Editing a nanobody against an Agrobacterium gene transfer agent family protein

The target was a gene transfer agent family protein from Agrobacterium, possibly a single domain of it: MTIKSQFDGAEREFKIDPKHVAMFEGVLGRSLFAVLKEFTAGQWRFNDLALVLSFSLYGPTADLRRIDDMARSASRLGMPYSGIFPYSPHPAVIKHLQDEGHGNYADLAAAILSEAIFRGATPNGEA

The starting nanobody, numbered sequentially along its chain: EVQLVESGGGVVQPGGSLRLSCVASRITFRMLIVAWYRQTPGNQRDWLATIYARGRTDYADSVKGRFTVSRDNAKNTVYLQMNSLRPEDTALYYCRDIIYGYWGQGTLVTVSS

A model of the two together, with the target as the first chain:
Amino acid sequence: MTIKSQFDGAEREFKIDPKHVAMFEGVLGRSLFAVLKEFTAGQWRFNDLALVLSFSLYGPTADLRRIDDMARSASRLGMPYSGIFPYSPHPAVIKHLQDEGHGNYADLAAAILSEAIFRGATPNGEA
Amino acid sequence: EVQLVESGGGVVQPGGSLRLSCVASRITFRMLIVAWYRQTPGNQRDWLATIYARGRTDYADSVKGRFTVSRDNAKNTVYLQMNSLRPEDTALYYCRDIIYGYWGQGTLVTVSS
């Protein structure tokens, strides 16, 4: 299920596709669960907020997909990839956060992360 | 473990109003983020409104201006005030804790002349 919210003047749909979780953890440099814990503890960073909103709205770029494919292939061959997972927050997301007070969206980012982590394990049988 | 219980559904004429309640238990209410959904037979659940932990609200375009979500932290309760009801608002209405993904059982609203 996706998270819906008014954002940047429109009703928007936020989702981190289960297939992209490992890729996005590469972008963040740590697990989604670690980032969620930071959000629930009030210790979130602006760039992580902007990345969560951007990735959940727009998904990966072609460049990020290419790097992720290479990193996965290298890992299967025992040659771990140690470079950058290239992904920048979307400029429209940055502008909206700067204009509207970015702290107002920390709860939304937490909800997006939680949905991505727990969707397949909900007690309501939605697996 | 979270429990959510909706109530307040019933039969109302077009143009009427209803207030739904969602009572939450077994959680710290300050972290509770509640969204309202509705479902008609054969369709997916449609998002209607969200109230965030600090009181910010969002509405789907289809209900904006007619529905208002609010919360009473002392009672661990979220409300959905529905005004100017139309026959197409007839549905099973659910509340959901969007952090942990729990659903209530639903409350039926019928708008019929």

All structures and changes in binding described here came from computation, not from experiment.

The first variant made two edits to the starting design, which served as the initial reference: D58T in CDR2 and I98W in CDR3. The nanobody's Asp58 had hydrogen-bonded to the target's Ser5 and rested against Gln6, while Ile98 lay against the target's Ala111. The modelled interaction became much weaker, and the variant could not be placed reliably. Threonine may have been a poor substitute for the carboxylate, or tryptophan too large for the space beside Ala111.

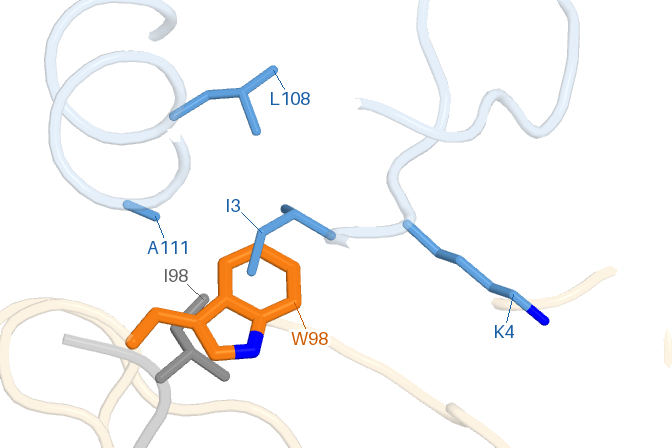
The I98W edit, with the old side chain in gray, the new one in orange, and the target's Ile3, Lys4, Leu108 and Ala111 in blue. Each close-up shows one of several predicted models, with close polar atoms joined by dashes; the text counts only contacts that most of the models share.

Next came A53Y in CDR2 and R96Y in CDR3. Ala53 had only grazed the target's Asp107, whereas Arg96 formed a salt bridge with the target's Glu115. Predicted binding weakened, with no trustworthy structure to inspect. Tyrosine cannot supply arginine's positive charge, a plausible cause, though added bulk at 53 could also have contributed.

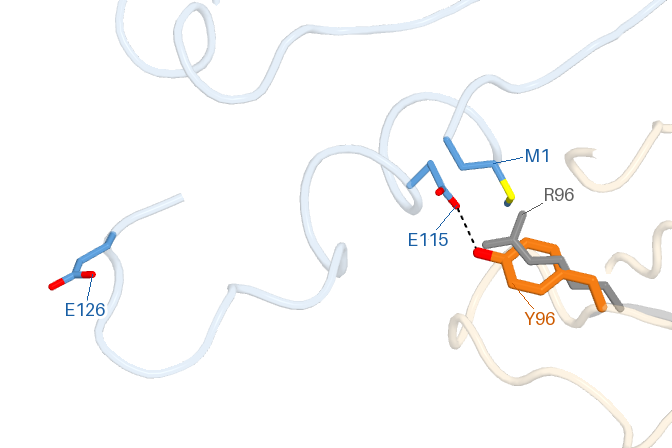
The R96Y edit near the target's Met1, Glu115 and Glu126.

R54Y and R56Y replaced two CDR2 arginines. Arg54 had brushed the target's Asp107, and Arg56 had hydrogen-bonded to the backbone of the target's Asn104 while leaning on Tyr105. The result was a far weaker modelled interaction and an uncertain placement. Arg56 had more contact to lose, making it the likelier culprit, but this variant could not separate the two.

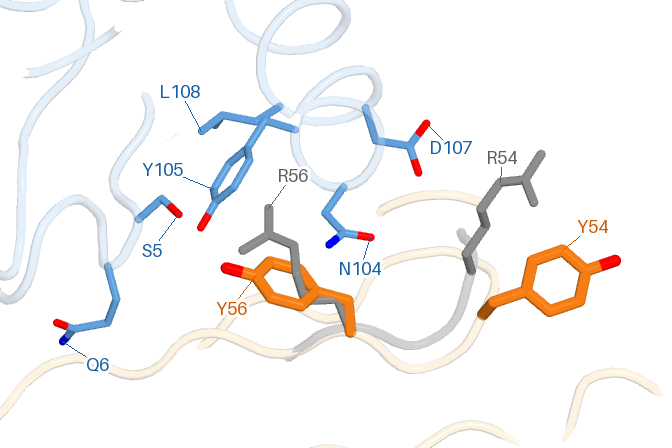
R54Y and R56Y laid onto the reference pose, near the target's Asn104, Tyr105 and Asp107.

Another variant combined R30S and M31K in CDR1 with I99L in CDR3. Arg30 had no lasting contact, and Met31 sat against the target's Thr40. Ile99 touched the target's Ala110 and hydrogen-bonded through its backbone to Ser114. The modelled interaction grew much stronger, and this variant became the reference. Ser30 also stayed clear of the target, and Lys31 only skimmed Thr40. Leu99 kept isoleucine's contacts and reached Thr40 as well. Leucine branches farther from the backbone, which may have suited this surface, but the gain belonged to the three edits together.

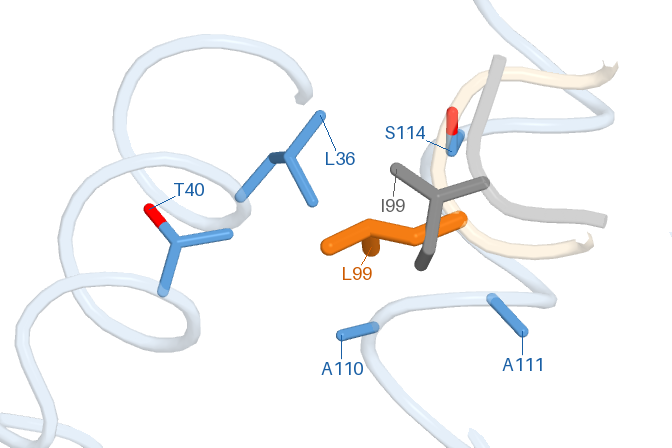
The I99L edit among the target's Leu36, Thr40, Ala110, Ala111 and Ser114.

I98L was then tested alone, changing the residue that rested on the target's Ala111. It strengthened the modelled interaction and was carried into the reference. Leu98 kept Ala111 and also met the target's Ile3, linking a helix and a strand. Since leucine and isoleucine have the same size and similar hydrophobicity, the benefit probably came from shape.

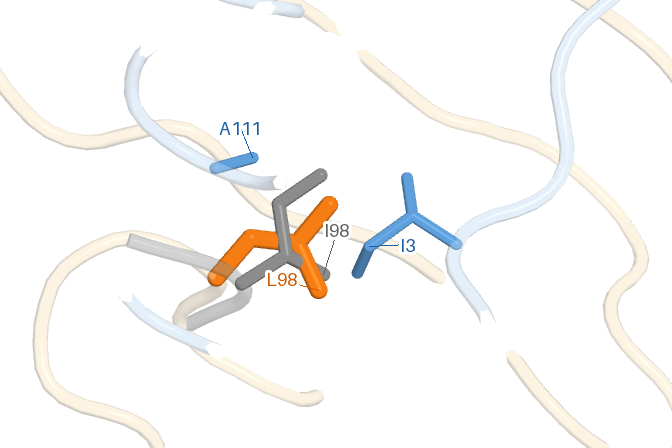
The I98L edit beside the target's Ile3 and Ala111.

D58Y, R96H and Y102N were introduced together. In the reference, Asp58 hydrogen-bonded to the target's Ser5 and to the backbone of Gln6, Arg96 paired with Glu115, and Tyr102 in CDR3 lightly touched Thr122. Binding was predicted to be much weaker, and no dependable arrangement emerged. Two polar contacts were probably disrupted at once, since tyrosine is bulky and neutral, and histidine is shorter than arginine and usually uncharged.

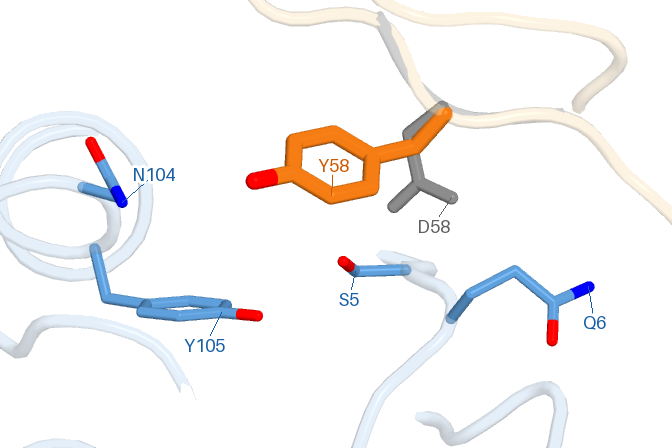
D58Y laid onto the reference pose, near the target's Ser5, Gln6, Asn104 and Tyr105.

The following variant carried Y52G, D58L and Y100W. Tyr52 in CDR2 had lain across the target's Asp107 and Leu108, Asp58 held Ser5 and Gln6, and Tyr100 in CDR3 just reached Ser114. The modelled interaction weakened sharply, leaving the nanobody's position unresolved. Glycine removed an entire aromatic ring, and leucine's side chain cannot hydrogen-bond. Either might have been enough, so little could be learned about tryptophan at 100.

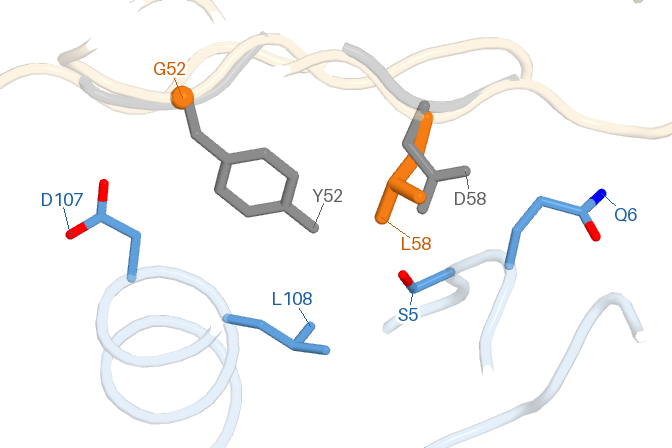
D58L and Y52G laid onto the reference pose, with the target's Ser5, Gln6, Asp107 and Leu108.

I33W in CDR1 was combined with Y100L and Y102R. Ile33 had rested on the target's Asp107, while the tyrosines made glancing contact with Ser114 and Thr122, respectively. A much weaker modelled interaction followed. Trp33 spread across Asp107, Ala110 and Ala111, Leu100 met the target's Phe118, and Arg102 found no steady partner. These contacts did not explain the loss, although tryptophan may have crowded the helix. Touching more of the target did not guarantee a better prediction.

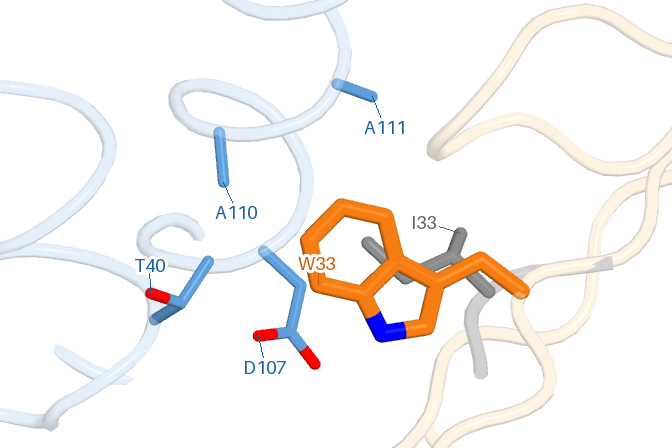
The I33W edit near the target's Thr40, Asp107, Ala110 and Ala111.

R56L changed only the arginine that lay along the target's Asn104 and Tyr105 and hydrogen-bonded to the Asn104 backbone. On its own, it made the modelled interaction much weaker, and the complex could no longer be predicted with confidence. Leucine offers a hydrophobic surface but lacks arginine's reach, charge and hydrogen-bond donors. Together with the earlier tyrosine variant, this suggested that the site needed more than something to lean on Tyr105.

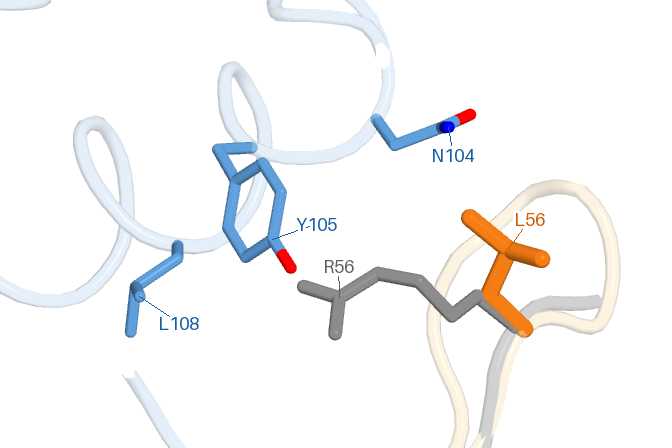
R56L laid onto the reference pose, beside the target's Asn104, Tyr105 and Leu108.

Y102H was another single edit, at the residue that grazed the target's Thr122. The modelled interaction stayed about the same, and the reference kept its tyrosine. His102 made no persistent contact, so the light touch on Thr122 had apparently contributed little.

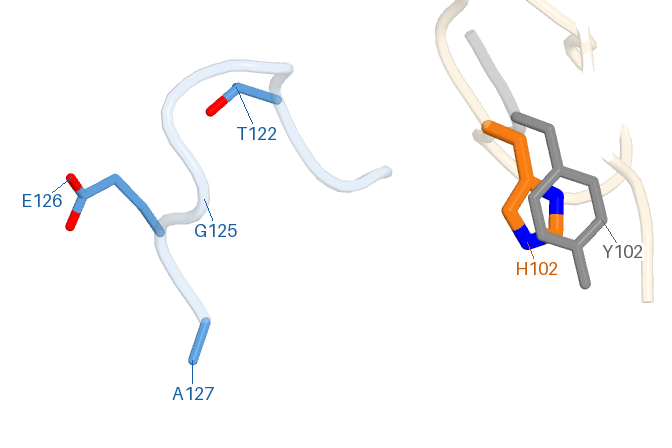
The Y102H edit near the target's Thr122, Gly125, Glu126 and Ala127.

R56I and D58N altered the CDR2 residues that hydrogen-bonded to the target's Asn104 and to its Ser5 and Gln6, respectively. Predicted binding fell steeply, and the variant had no convincing placement. Isoleucine shares leucine's limitations and could have accounted for the whole loss. Whether neutral asparagine could stand in for the similarly shaped aspartate remained open.

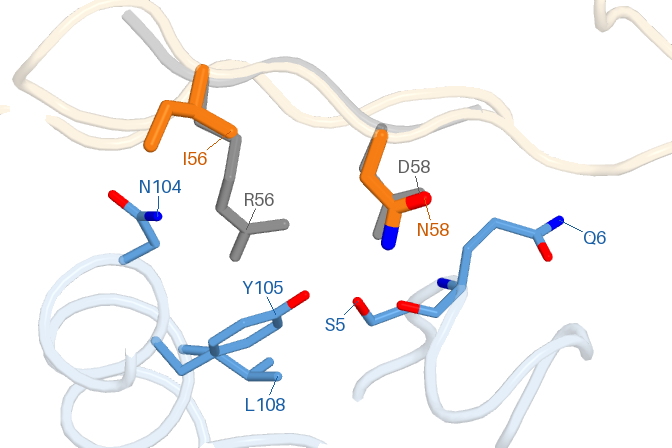
D58N and R56I laid onto the reference pose, with the target's Ser5, Gln6, Asn104 and Tyr105.

D58E and R96I lengthened the acid facing the target's Ser5 and Gln6 and replaced the arginine paired with Glu115. The modelled interaction came out much weaker. Glu58 preserved the hydrogen bonds, though it no longer nestled against Gln6. Ile96 touched the target's Met1, and the nanobody's Tyr37 gained a hydrogen bond to the backbone of the target's Thr2, but the salt bridge was gone. That loss seemed the likelier cause and fitted the other variants lacking Arg96, although none tested the position alone.

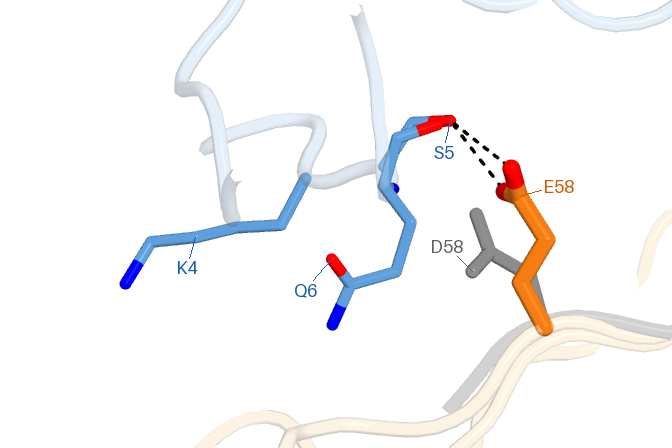
The D58E edit beside the target's Lys4, Ser5 and Gln6.

Y59Q, L98M and L99D came next. Tyr59 in CDR2 had made a backbone hydrogen bond to the target's Gln6. Leu98 touched Ile3 and Ala111, and Leu99 lay on Ala110 with its backbone bonded to Ser114. These edits greatly weakened the modelled interaction. Gln59 kept its backbone bond, and the nanobody's Tyr52 gained a hydrogen bond to Ser5. Met98, however, only brushed its neighbors, and Asp99 retained just a faint contact with Ser114. Looser packing and a charge placed on a largely nonpolar patch probably outweighed the new bond.

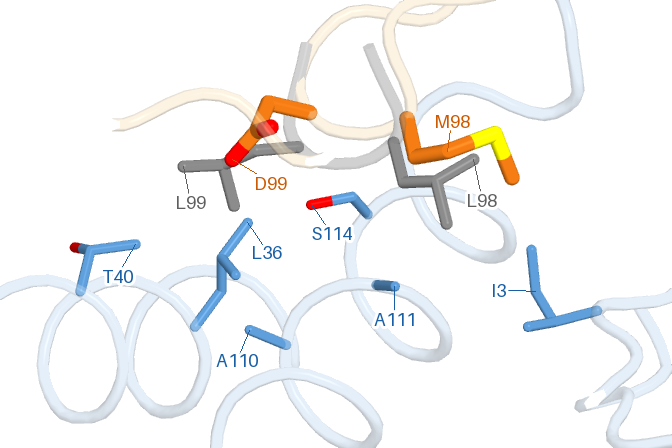
L99D and L98M near the target's Ile3, Thr40, Ala110, Ala111 and Ser114.

R54Y was then tried by itself, where arginine had skimmed the target's Gly103 and Asp107. The modelled interaction was weaker. Tyr54 still grazed Asp107, so direct contacts explained little. Arginine's positive charge may have helped near that acidic residue even without a salt bridge.

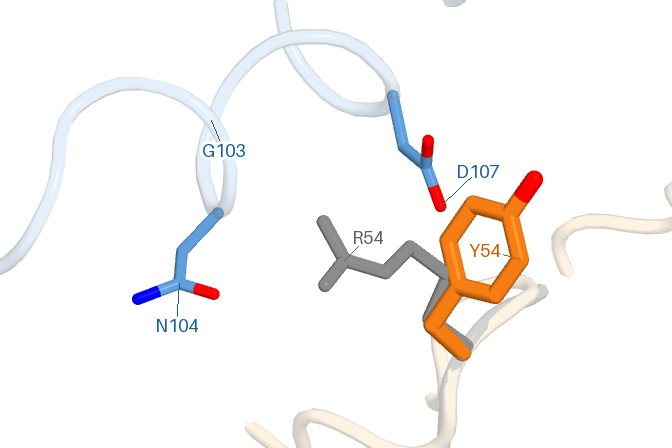
The R54Y edit near the target's Gly103, Asn104 and Asp107.

A53T and Y100T introduced two threonines. In this reference, Ala53 hydrogen-bonded through its backbone to the target's Asp107, and Tyr100 was in marginal contact with Ser114. The modelled interaction became stronger, and both edits joined the reference. Thr53 kept the backbone bond and added a side-chain hydrogen bond to Asp107, while Thr100 remained at the fringe of Ser114. A small hydroxyl-bearing residue suits a nearby carboxylate, making Thr53 the likelier contributor, though it was not isolated.

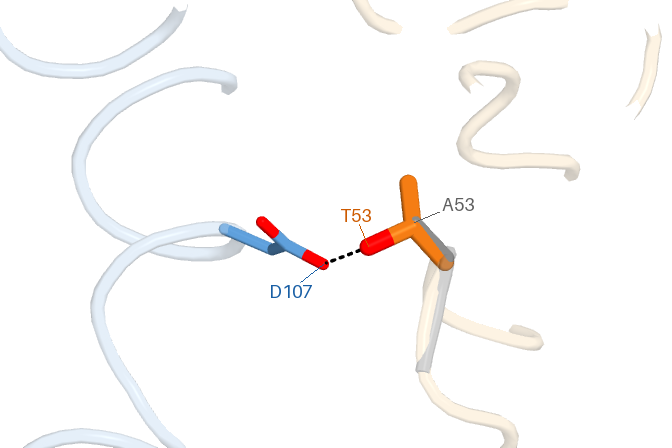
The A53T edit beside the target's Asp107.

T53K, L98I and T100F changed the threonine bonded to the target's Asp107, the leucine spanning Ile3 and Ala111, and the threonine grazing Ser114. The modelled interaction turned much weaker. Lys53 kept the backbone bond and formed a salt bridge with Asp107, but Ile98 lost Ile3, and Phe100 still only brushed Ser114. Undoing the helpful I98L edit probably explained part of the drop, and the new salt bridge did not rescue the combination.

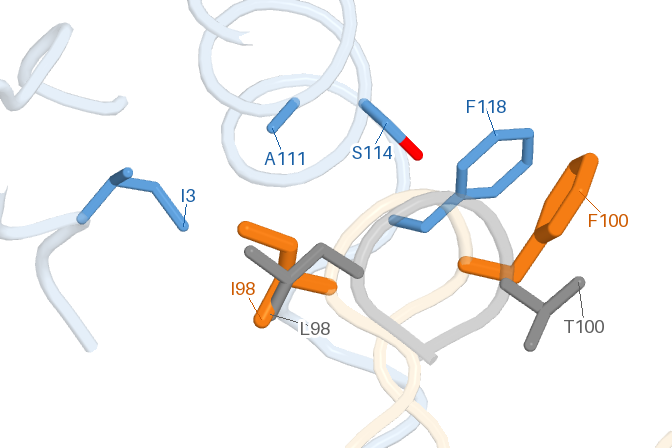
L98I and T100F with the target's Ile3, Ala111, Ser114 and Phe118.

The best design overall carried R30S, M31K, A53T, I98L, I99L and Y100T. It had a confidently modelled interface and was predicted to bind much more strongly than the start.

Its sequence was: EVQLVESGGGVVQPGGSLRLSCVASRITFSKLIVAWYRQTPGNQRDWLATIYTRGRTDYADSVKGRFTVSRDNAKNTVYLQMNSLRPEDTALYYCRDLLTGYWGQGTLVTVSS

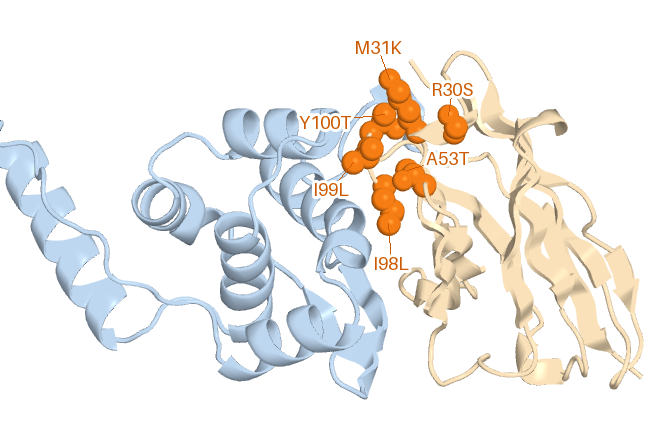
The final complex, with the target in pale blue, the nanobody in pale orange, and side chains that differ from the start as orange spheres.

The predictions favored a binder that gripped both the target's N-terminal strand and the helical surface from Asn104 to Glu115. In CDR3, that meant leucine at 98 to span the target's Ile3 and Ala111, leucine at 99 over Ala110, and arginine at 96 facing Glu115. In CDR2, it meant Arg56 reaching the Asn104 backbone, Arg54 and a small hydrogen-bonding Thr53 near Asp107, aromatic Tyr52 over Asp107 and Leu108, and Asp58 holding Ser5 and Gln6. Single edits supported the choices at 54, 56 and 98, while the others rested on combined edits. The nanobody's framework residues Tyr37, Trp47, Asp61 and Trp103 also contacted the target's N-terminal region but were never varied.

The predictions argued against trading the three arginines for hydrophobic or aromatic residues. Less directly, they disfavored tryptophan at 33 or 98, an acid at 99, and replacing Tyr52 or Asp58. Position 102 tolerated histidine. The modelled gains came with modest side chains that fitted the surface while leaving the main polar contacts in place.